The target is a CYTH domain-containing protein from Bacteroidota.

Target sequence: MKVLNIEIKTKCDFPEKIEKILIENHARFIGEDHQIDTYFQVDEGKLKLREGNIENSLILYIRDEQKGLKRSEILLYKPIGDSGTLKQILTKTLGISVIVDKKRKIFFIKNVKFHIDEVKELGSFVEIEAIDETGEIGEKKLKDQCNKYIKLLELTDSEFLDLSYSDMLLNPDQSTFICLR

Starting binder sequence: GEEEQKRIERLKETLEGIAEELAAVLENIDEFDVEEIKELSEKFERLFDEVYAAYQSLNFKDKKDEAIFYSFYWSFAVMLGALEYHYEEAAAQ

Here is the predicted structure of the unmutated complex.
Amino acid sequence: MKVLNIEIKTKCDFPEKIEKILIENHARFIGEDHQIDTYFQVDEGKLKLREGNIENSLILYIRDEQKGLKRSEILLYKPIGDSGTLKQILTKTLGISVIVDKKRKIFFIKNVKFHIDEVKELGSFVEIEAIDETGEIGEKKLKDQCNKYIKLLELTDSEFLDLSYSDMLLNPDQSTFICLR
Amino acid sequence: GEEEQKRIERLKETLEGIAEELAAVLENIDEFDVEEIKELSEKFERLFDEVYAAYQSLNFKDKKDEAIFYSFYWSFAVMLGALEYHYEEAAAQ
């Protein structure tokens, strides 16, 4: 059984417009998560600790070497209780690569998750994530869902980004974005 | 306080029960025809709307309660999308 996620990210100049469209289309607002993502220096993949009021996890991404679409192996650990000691251990042993500080509004329309992000030093972004954790929907349908909501949110002319926020902070010269005030 | 904690606990129990019922429907999806899938989809949408309305009435002061609700909601939302897909596939035949 396949667990699939299709994600699209773009810079957003008008986050309130996106939010209004989502509300008008009966998206369910879950909350605003202030996420501090601390990335640690590792030889392979990306290791981050997410500290938020909604989401809290240690996440390891390792690149999949399969042909075609770029895929990552994802290992996720949800700490129980205080993660402060965990953060100190990782900081002392690995060192910090970069910190991503963002405020994320989270919306759902059924299996489709929407993020309206305000990212410190980078500006505002929108993400669409079509999720199939049951394996019953399939990649083609998830892509169709993303295309549907790209049109609904009036993002058809937008430039979709392959870079993570951590990559954008580490490599500002490779980005076409200008930090917004 | 104690009143918010009791309301949150009742909401968690309700959402868990609805999610378990929906998971059982999906596990046995081949036992239902297109009319039954439509009725089940409408039922779970109404049940979820009631839970969502209750969620919106809560005044979360403890971040742990918000995170717990999000965890339950995530599972339900993904399963609701799967049920809608099954309806769409059955209706297209």

All structures and binding outcomes here are computational predictions, not measurements.

## Step 1: binder Val78

Tyrosine in place of Val78 seems inconsequential for predicted binding. Valine, on helix 3, rests against target Glu133, and the larger ring also reaches Phe108, Asn111 and Ile131. Lost contacts with target Asn53, Ile54 and Glu55 may offset that gain. The starting design remains the reference, the best design so far.

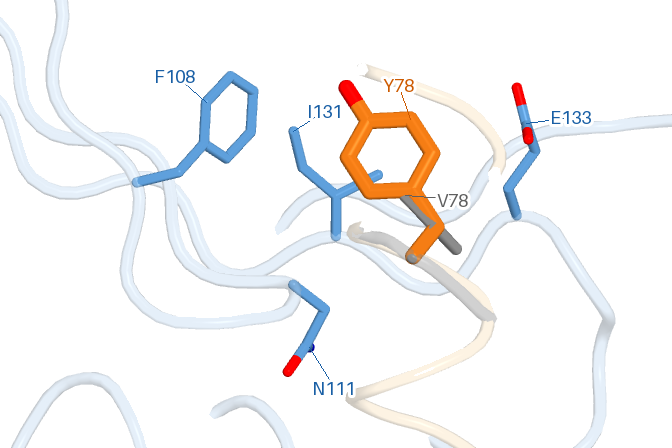
Tyrosine (orange) in place of Val78 (gray), with target Phe108, Asn111, Ile131 and Glu133 in blue. Dashes in these pictures mark polar contacts in a single prediction; a bond that most other predictions lack is treated as absent in the text.

## Step 2: binder Ala67

With histidine in place of Ala67, the binder is predicted to bind more tightly. Alanine, on helix 3, only grazes target Ile54. Histidine lies against Ile54 and Asn56 and hydrogen-bonds to the backbone of target Gly52, so its polar ring probably fills an underused site. This variant becomes the reference.

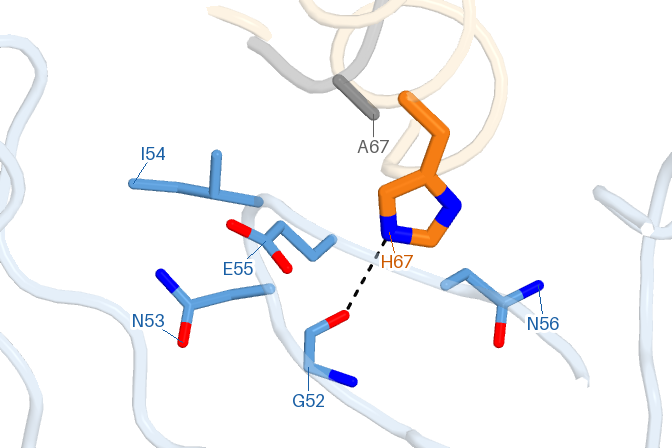
Histidine in place of Ala67, with target Gly52, Ile54 and Asn56.

## Step 3: binder Trp74

For tyrosine in place of Trp74, predicted binding is about unchanged. Tryptophan, on helix 3, covers target Met1, Val3, Phe108, Ile131 and Glu133. Tyrosine trades this packing for a hydrogen bond to target Lys113, which may compensate. The reference keeps tryptophan.

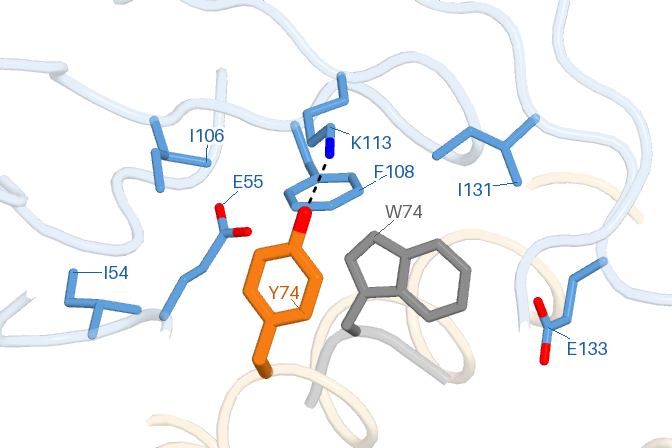
Tyrosine in place of Trp74, with target Phe108, Lys113, Ile131 and Glu133.

## Step 4: binder Leu80

Tryptophan in place of Leu80 seems to make little difference to modelled binding. Either side chain leans from helix 3 onto target Lys110, so the extra bulk finds no new partner, while binder Glu45 loses its salt bridge to that lysine. Leucine stays.

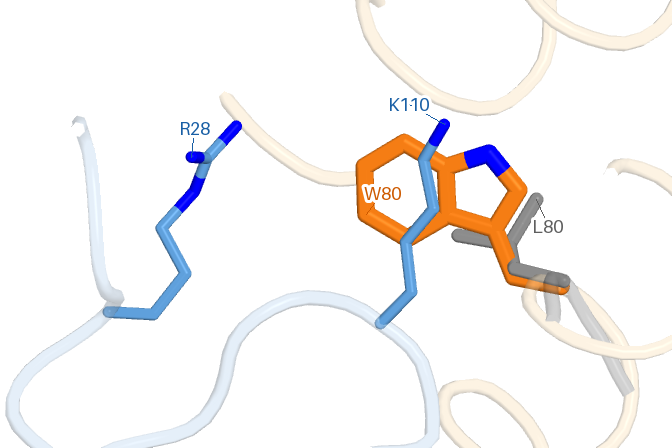
Tryptophan in place of Leu80, with target Arg28 and Lys110.

## Step 5: binder Ala77

With asparagine in place of Ala77, the binder is expected to bind less tightly. Both residues, on helix 3, touch target Phe108 and form a backbone hydrogen bond with Asn111. Asparagine also reaches target Lys110, but contacts with Asn56 and Ile137 disappear elsewhere. A larger, polar group may sit poorly against the phenyl ring. Alanine is retained.

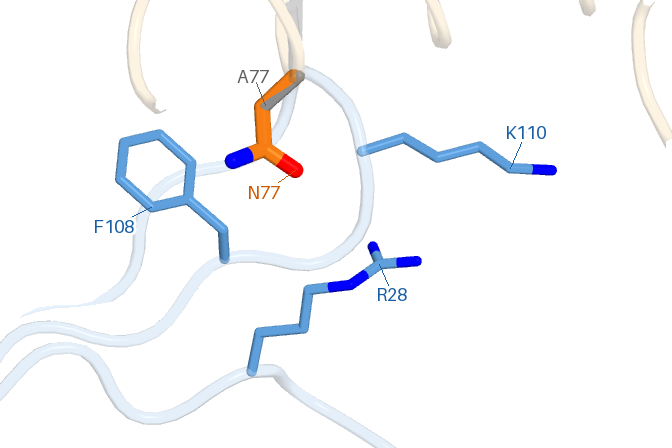
Asparagine in place of Ala77, with target Arg28, Phe108 and Lys110.

## Step 6: binder Ala82

For glutamate in place of Ala82, the prediction is weaker binding than the reference. This helix 3 position exchanges a nonpolar contact with target Ile137 for packing and a hydrogen bond with Thr134. The binder shifts, and its Glu45 and Asp49 lose their salt bridges to target Lys110 and Arg28, probably costing more than the new bond returns. The mutation is dropped.

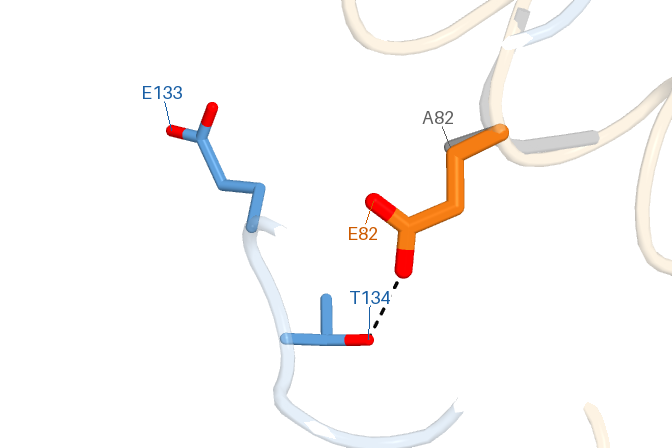
Glutamate in place of Ala82, with target Glu133 and Thr134 and the old binder overlaid on the new pose.

## Step 7: binder Glu84

Lysine in place of Glu84 seems strongly unfavorable to predicted binding. Glutamate, on helix 3, forms a salt bridge with target Lys110. Lysine still touches that residue but cannot pair with it, and brings a positive charge near target Arg28. Repulsion plausibly explains why the binder moves, pulling its Tyr52 off target Arg28 and the Phe29 backbone. Glutamate stays.

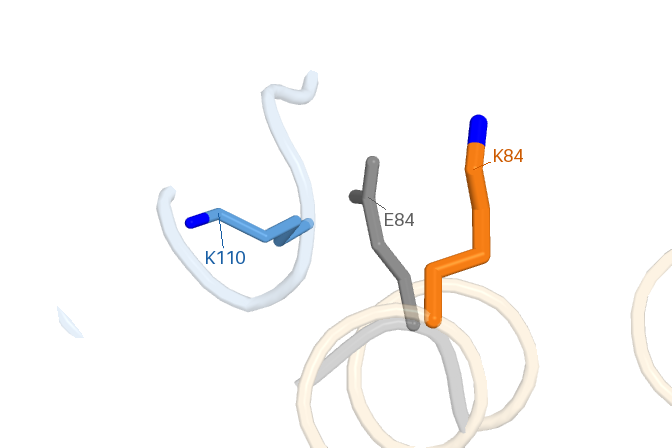
Lysine in place of Glu84, with target Lys110 and the old binder overlaid on the new pose.

## Step 8: binder Leu26

With tyrosine in place of Leu26, the binder is predicted to bind much less tightly. Leucine, on helix 1, hardly reaches target Glu136, whereas tyrosine hydrogen-bonds to both Thr134 and Glu136. Accommodating the ring seems to displace the binder, whose helix 2 loses contacts with target Arg28 and Lys110. The reference is unchanged.

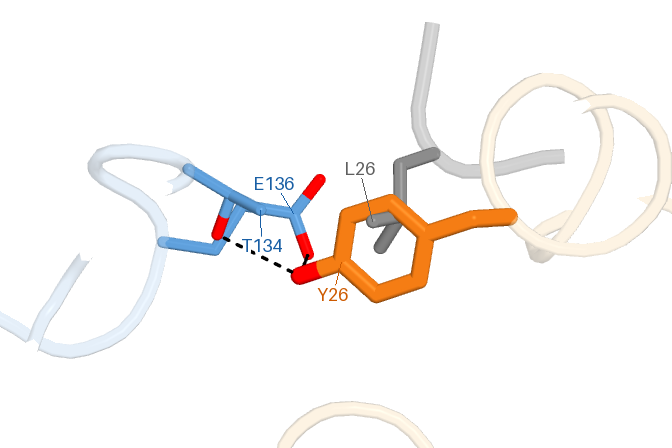
Tyrosine in place of Leu26, with target Thr134 and Glu136.

## Step 9: binder Ser71

For threonine in place of Ser71, computed binding is weakened. Serine, on helix 3, hydrogen-bonds to target Lys78, while threonine merely rests against it. The added methyl group may turn the hydroxyl away from its partner. Serine is kept.

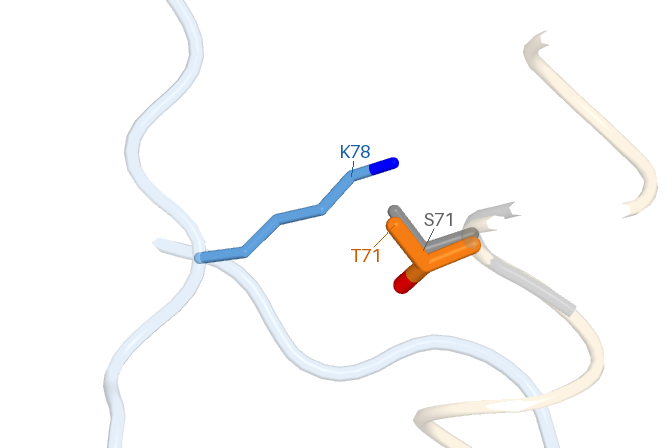
Threonine in place of Ser71, with target Lys78.

## Step 10: binder Tyr55

Phenylalanine in place of Tyr55 appears unfavorable to modelled binding. Tyrosine, on helix 2, touches target Ile30, but without the hydroxyl the ring has no stable partner. The binder repositions, losing the salt bridges made by its Glu45 and Asp49, which suggests that the hydroxyl helps seat this helix. Tyrosine stays.

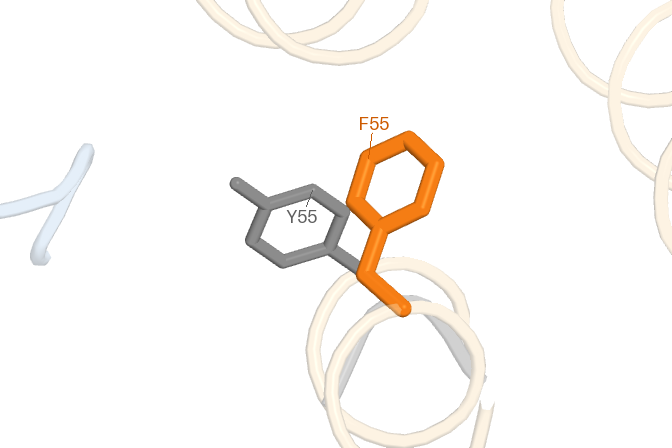
Phenylalanine in place of Tyr55, with the old binder overlaid on the new pose and no target residue near enough to draw.

## Step 11: binder Ala77

With aspartate in place of Ala77, the binder is expected to bind far less tightly. The variant cannot be placed reliably on the target, so its contacts are unknown. Since alanine sits against target Phe108 and bonds to the Asn111 backbone, the cost of burying a charge there is a plausible cause. Alanine remains.

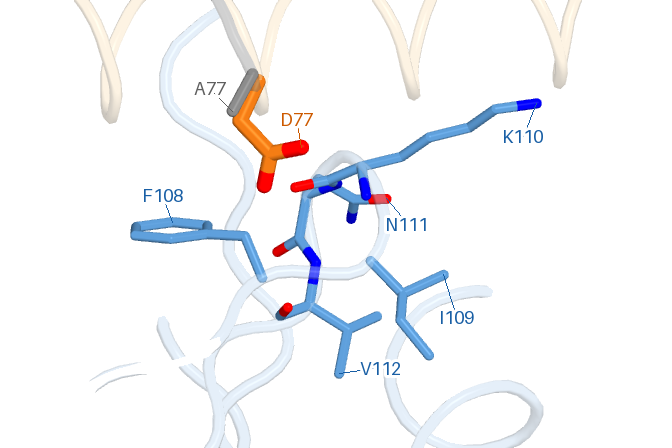
Aspartate in place of Ala77, overlaid on the reference pose, with target Phe108, Lys110 and Asn111.

## Step 12: binder Glu66

For serine in place of Glu66, predicted binding is improved over the reference. Both side chains, on helix 3, only brush target Asn53 and Ile54, so the contacts do not explain the gain. Ser66 joins His67 in the new reference.

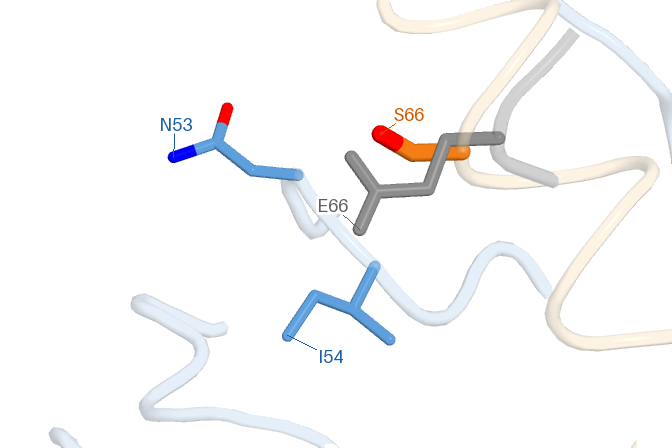
Serine in place of Glu66, with target Asn53 and Ile54.

## Step 13: binder Tyr70

Glycine in place of Tyr70 seems highly unfavorable to computed binding. Tyrosine spans target Ile30, Ile54, Glu55 and Phe108 and hydrogen-bonds to Lys113. Glycine retains only a glancing contact with Ile54, and binder His67 loses its hold on that residue. Removing the ring probably leaves a cavity and may also loosen helix 3. Tyrosine is retained.

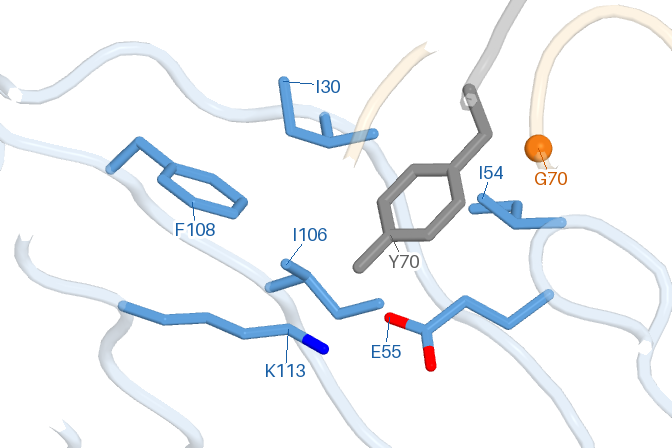
Glycine in place of Tyr70, with target Ile30, Ile54, Glu55, Phe108 and Lys113.

## Step 14: binder Glu84

With arginine in place of Glu84, the binder is predicted to bind less tightly. Arginine lies along target Lys110 without glutamate's salt bridge, and binder Glu45 and Phe48 lose contacts with target Arg28. As with lysine, the likely problem is a positive charge facing a basic patch. The reference keeps glutamate.

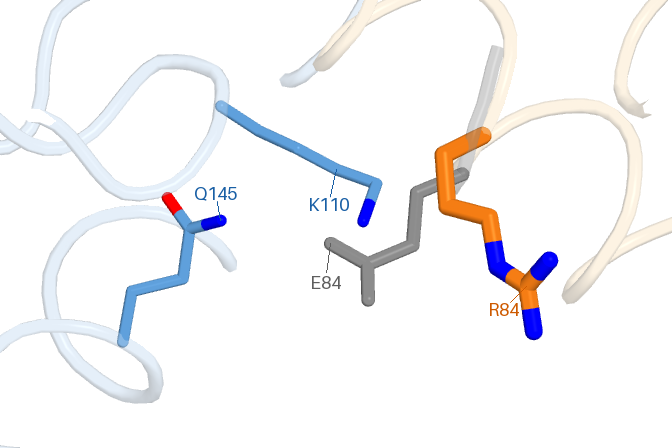
Arginine in place of Glu84, with target Lys110 and Gln145.

## Step 15: binder Trp74

For asparagine in place of Trp74, the prediction is weakened binding. Asparagine still meets target Phe108 but gives up Met1, Val3, Ile131 and Glu133. Given that tyrosine is tolerated, this broad, mostly nonpolar surface seems to need a large aromatic side chain. Tryptophan stays.

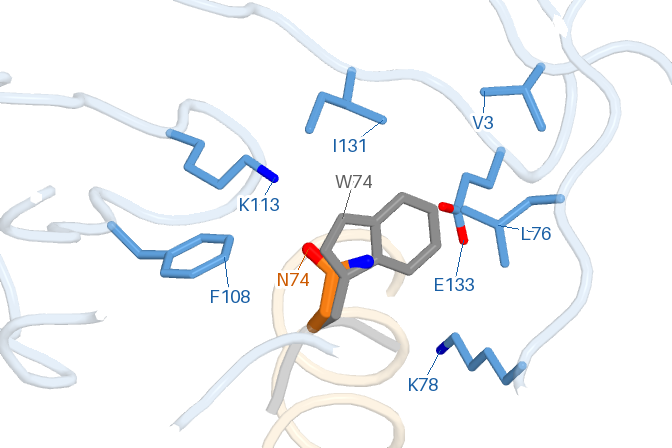
Asparagine in place of Trp74, with target Val3, Phe108, Ile131 and Glu133.

## Step 16: binder Phe48

Aspartate in place of Phe48 seems strongly favorable to predicted binding. Phenylalanine, on helix 2, lies against target Arg28, whereas aspartate forms a salt bridge with it, taking over from binder Glu45. Binder Tyr55, Tyr70 and Ala77 also gain contacts with target Ile30, Ile106 and Lys110, respectively. A well-placed carboxylate probably suits the arginine better than a ring does. This variant becomes the reference.

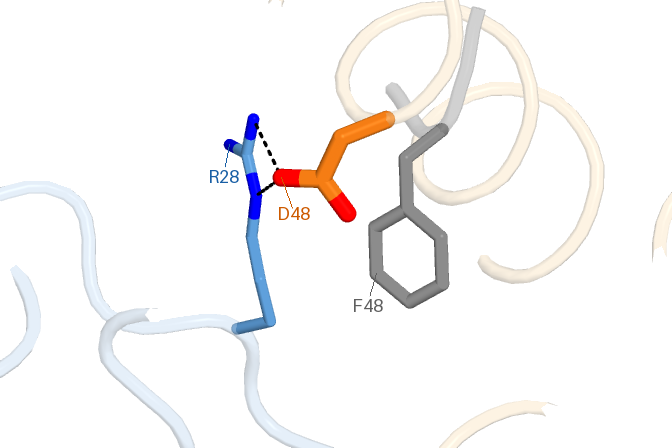
Aspartate in place of Phe48, with target Arg28.

## Step 17: binder Tyr52

With isoleucine in place of Tyr52, the binder is expected to bind about as tightly. Tyrosine, on helix 2, touches target Arg28 and Phe29 and hydrogen-bonds to the Phe29 backbone. Isoleucine keeps only the Arg28 contact, suggesting that the Phe29 interactions are dispensable in this reference. The mutation is not carried forward.

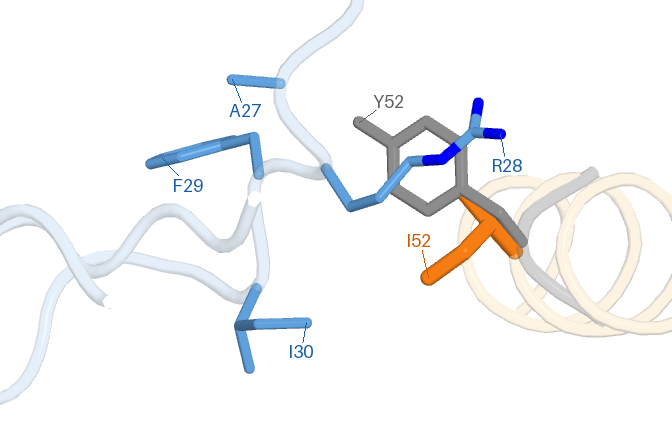
Isoleucine in place of Tyr52, with target Arg28 and Phe29.

## Step 18: binder Asp49

For tryptophan in place of Asp49, computed binding is essentially unchanged. This helix 2 position swaps a salt bridge with target Arg28 for packing against His26 and Arg28. Binder Asp48 already pairs with the arginine, which may make the neighboring charge replaceable. The reference keeps Asp49.

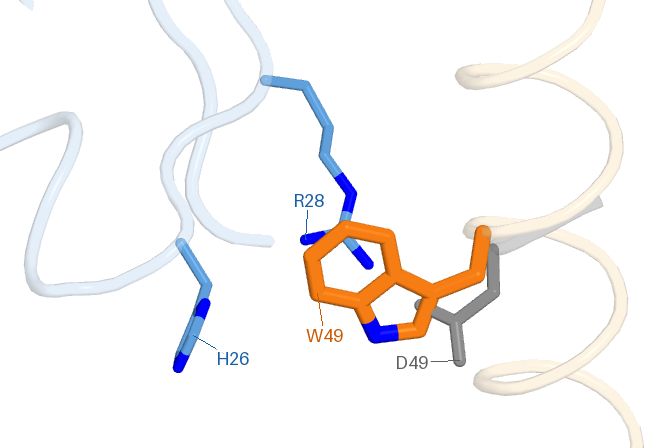
Tryptophan in place of Asp49, with target His26 and Arg28.

## The resulting design

The best design of the series is the reference from step 16, with aspartate in place of Phe48, serine in place of Glu66 and histidine in place of Ala67. It is predicted to bind far better than the start, and its interface is modelled with confidence.

Final binder sequence: GEEEQKRIERLKETLEGIAEELAAVLENIDEFDVEEIKELSEKFERLDDEVYAAYQSLNFKDKKDSHIFYSFYWSFAVMLGALEYHYEEAAAQ

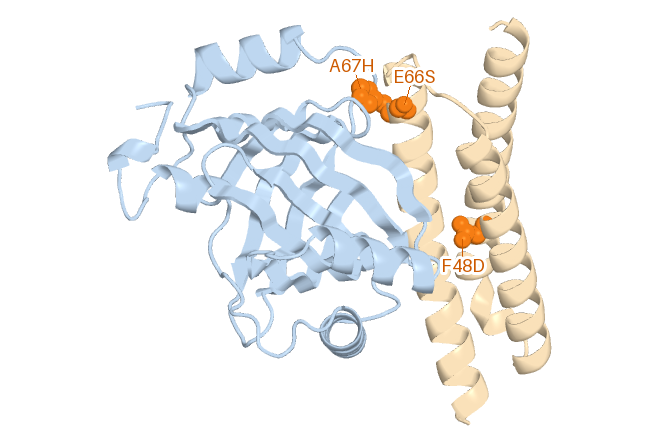
The final complex, with the target in pale blue, the binder in pale orange and the side chains that differ from the start as orange spheres.

## What this target wants

The predictions favor a binder whose helix 3 covers the nonpolar surface around target Phe108. That means keeping tyrosine at binder position 70, a large aromatic at 74, where tryptophan and tyrosine perform similarly, and a small alanine at 77. Nearby, they favor histidine at binder position 67 against the target loop around Ile54, serine over threonine at 71 and, for no evident structural reason, serine at 66.

Toward the target's basic residues, the predictions favor acids: binder Asp48 for target Arg28 and binder Glu84 for target Lys110. Binder Tyr55 does better with its hydroxyl, and in the final model it hydrogen-bonds to the backbone of target Ile30. Binder positions 49, 52, 78 and 80 each tolerate the one alternative tried, without a predicted gain.

The predictions argue against a positive charge at binder position 84, larger polar or acidic residues at 77, and loss of the rings at 70 and 74. They also disfavor tyrosine at 26 and glutamate at 82, whose new hydrogen bonds near target Thr134 come with a shifted binder and lost salt bridges on helix 2.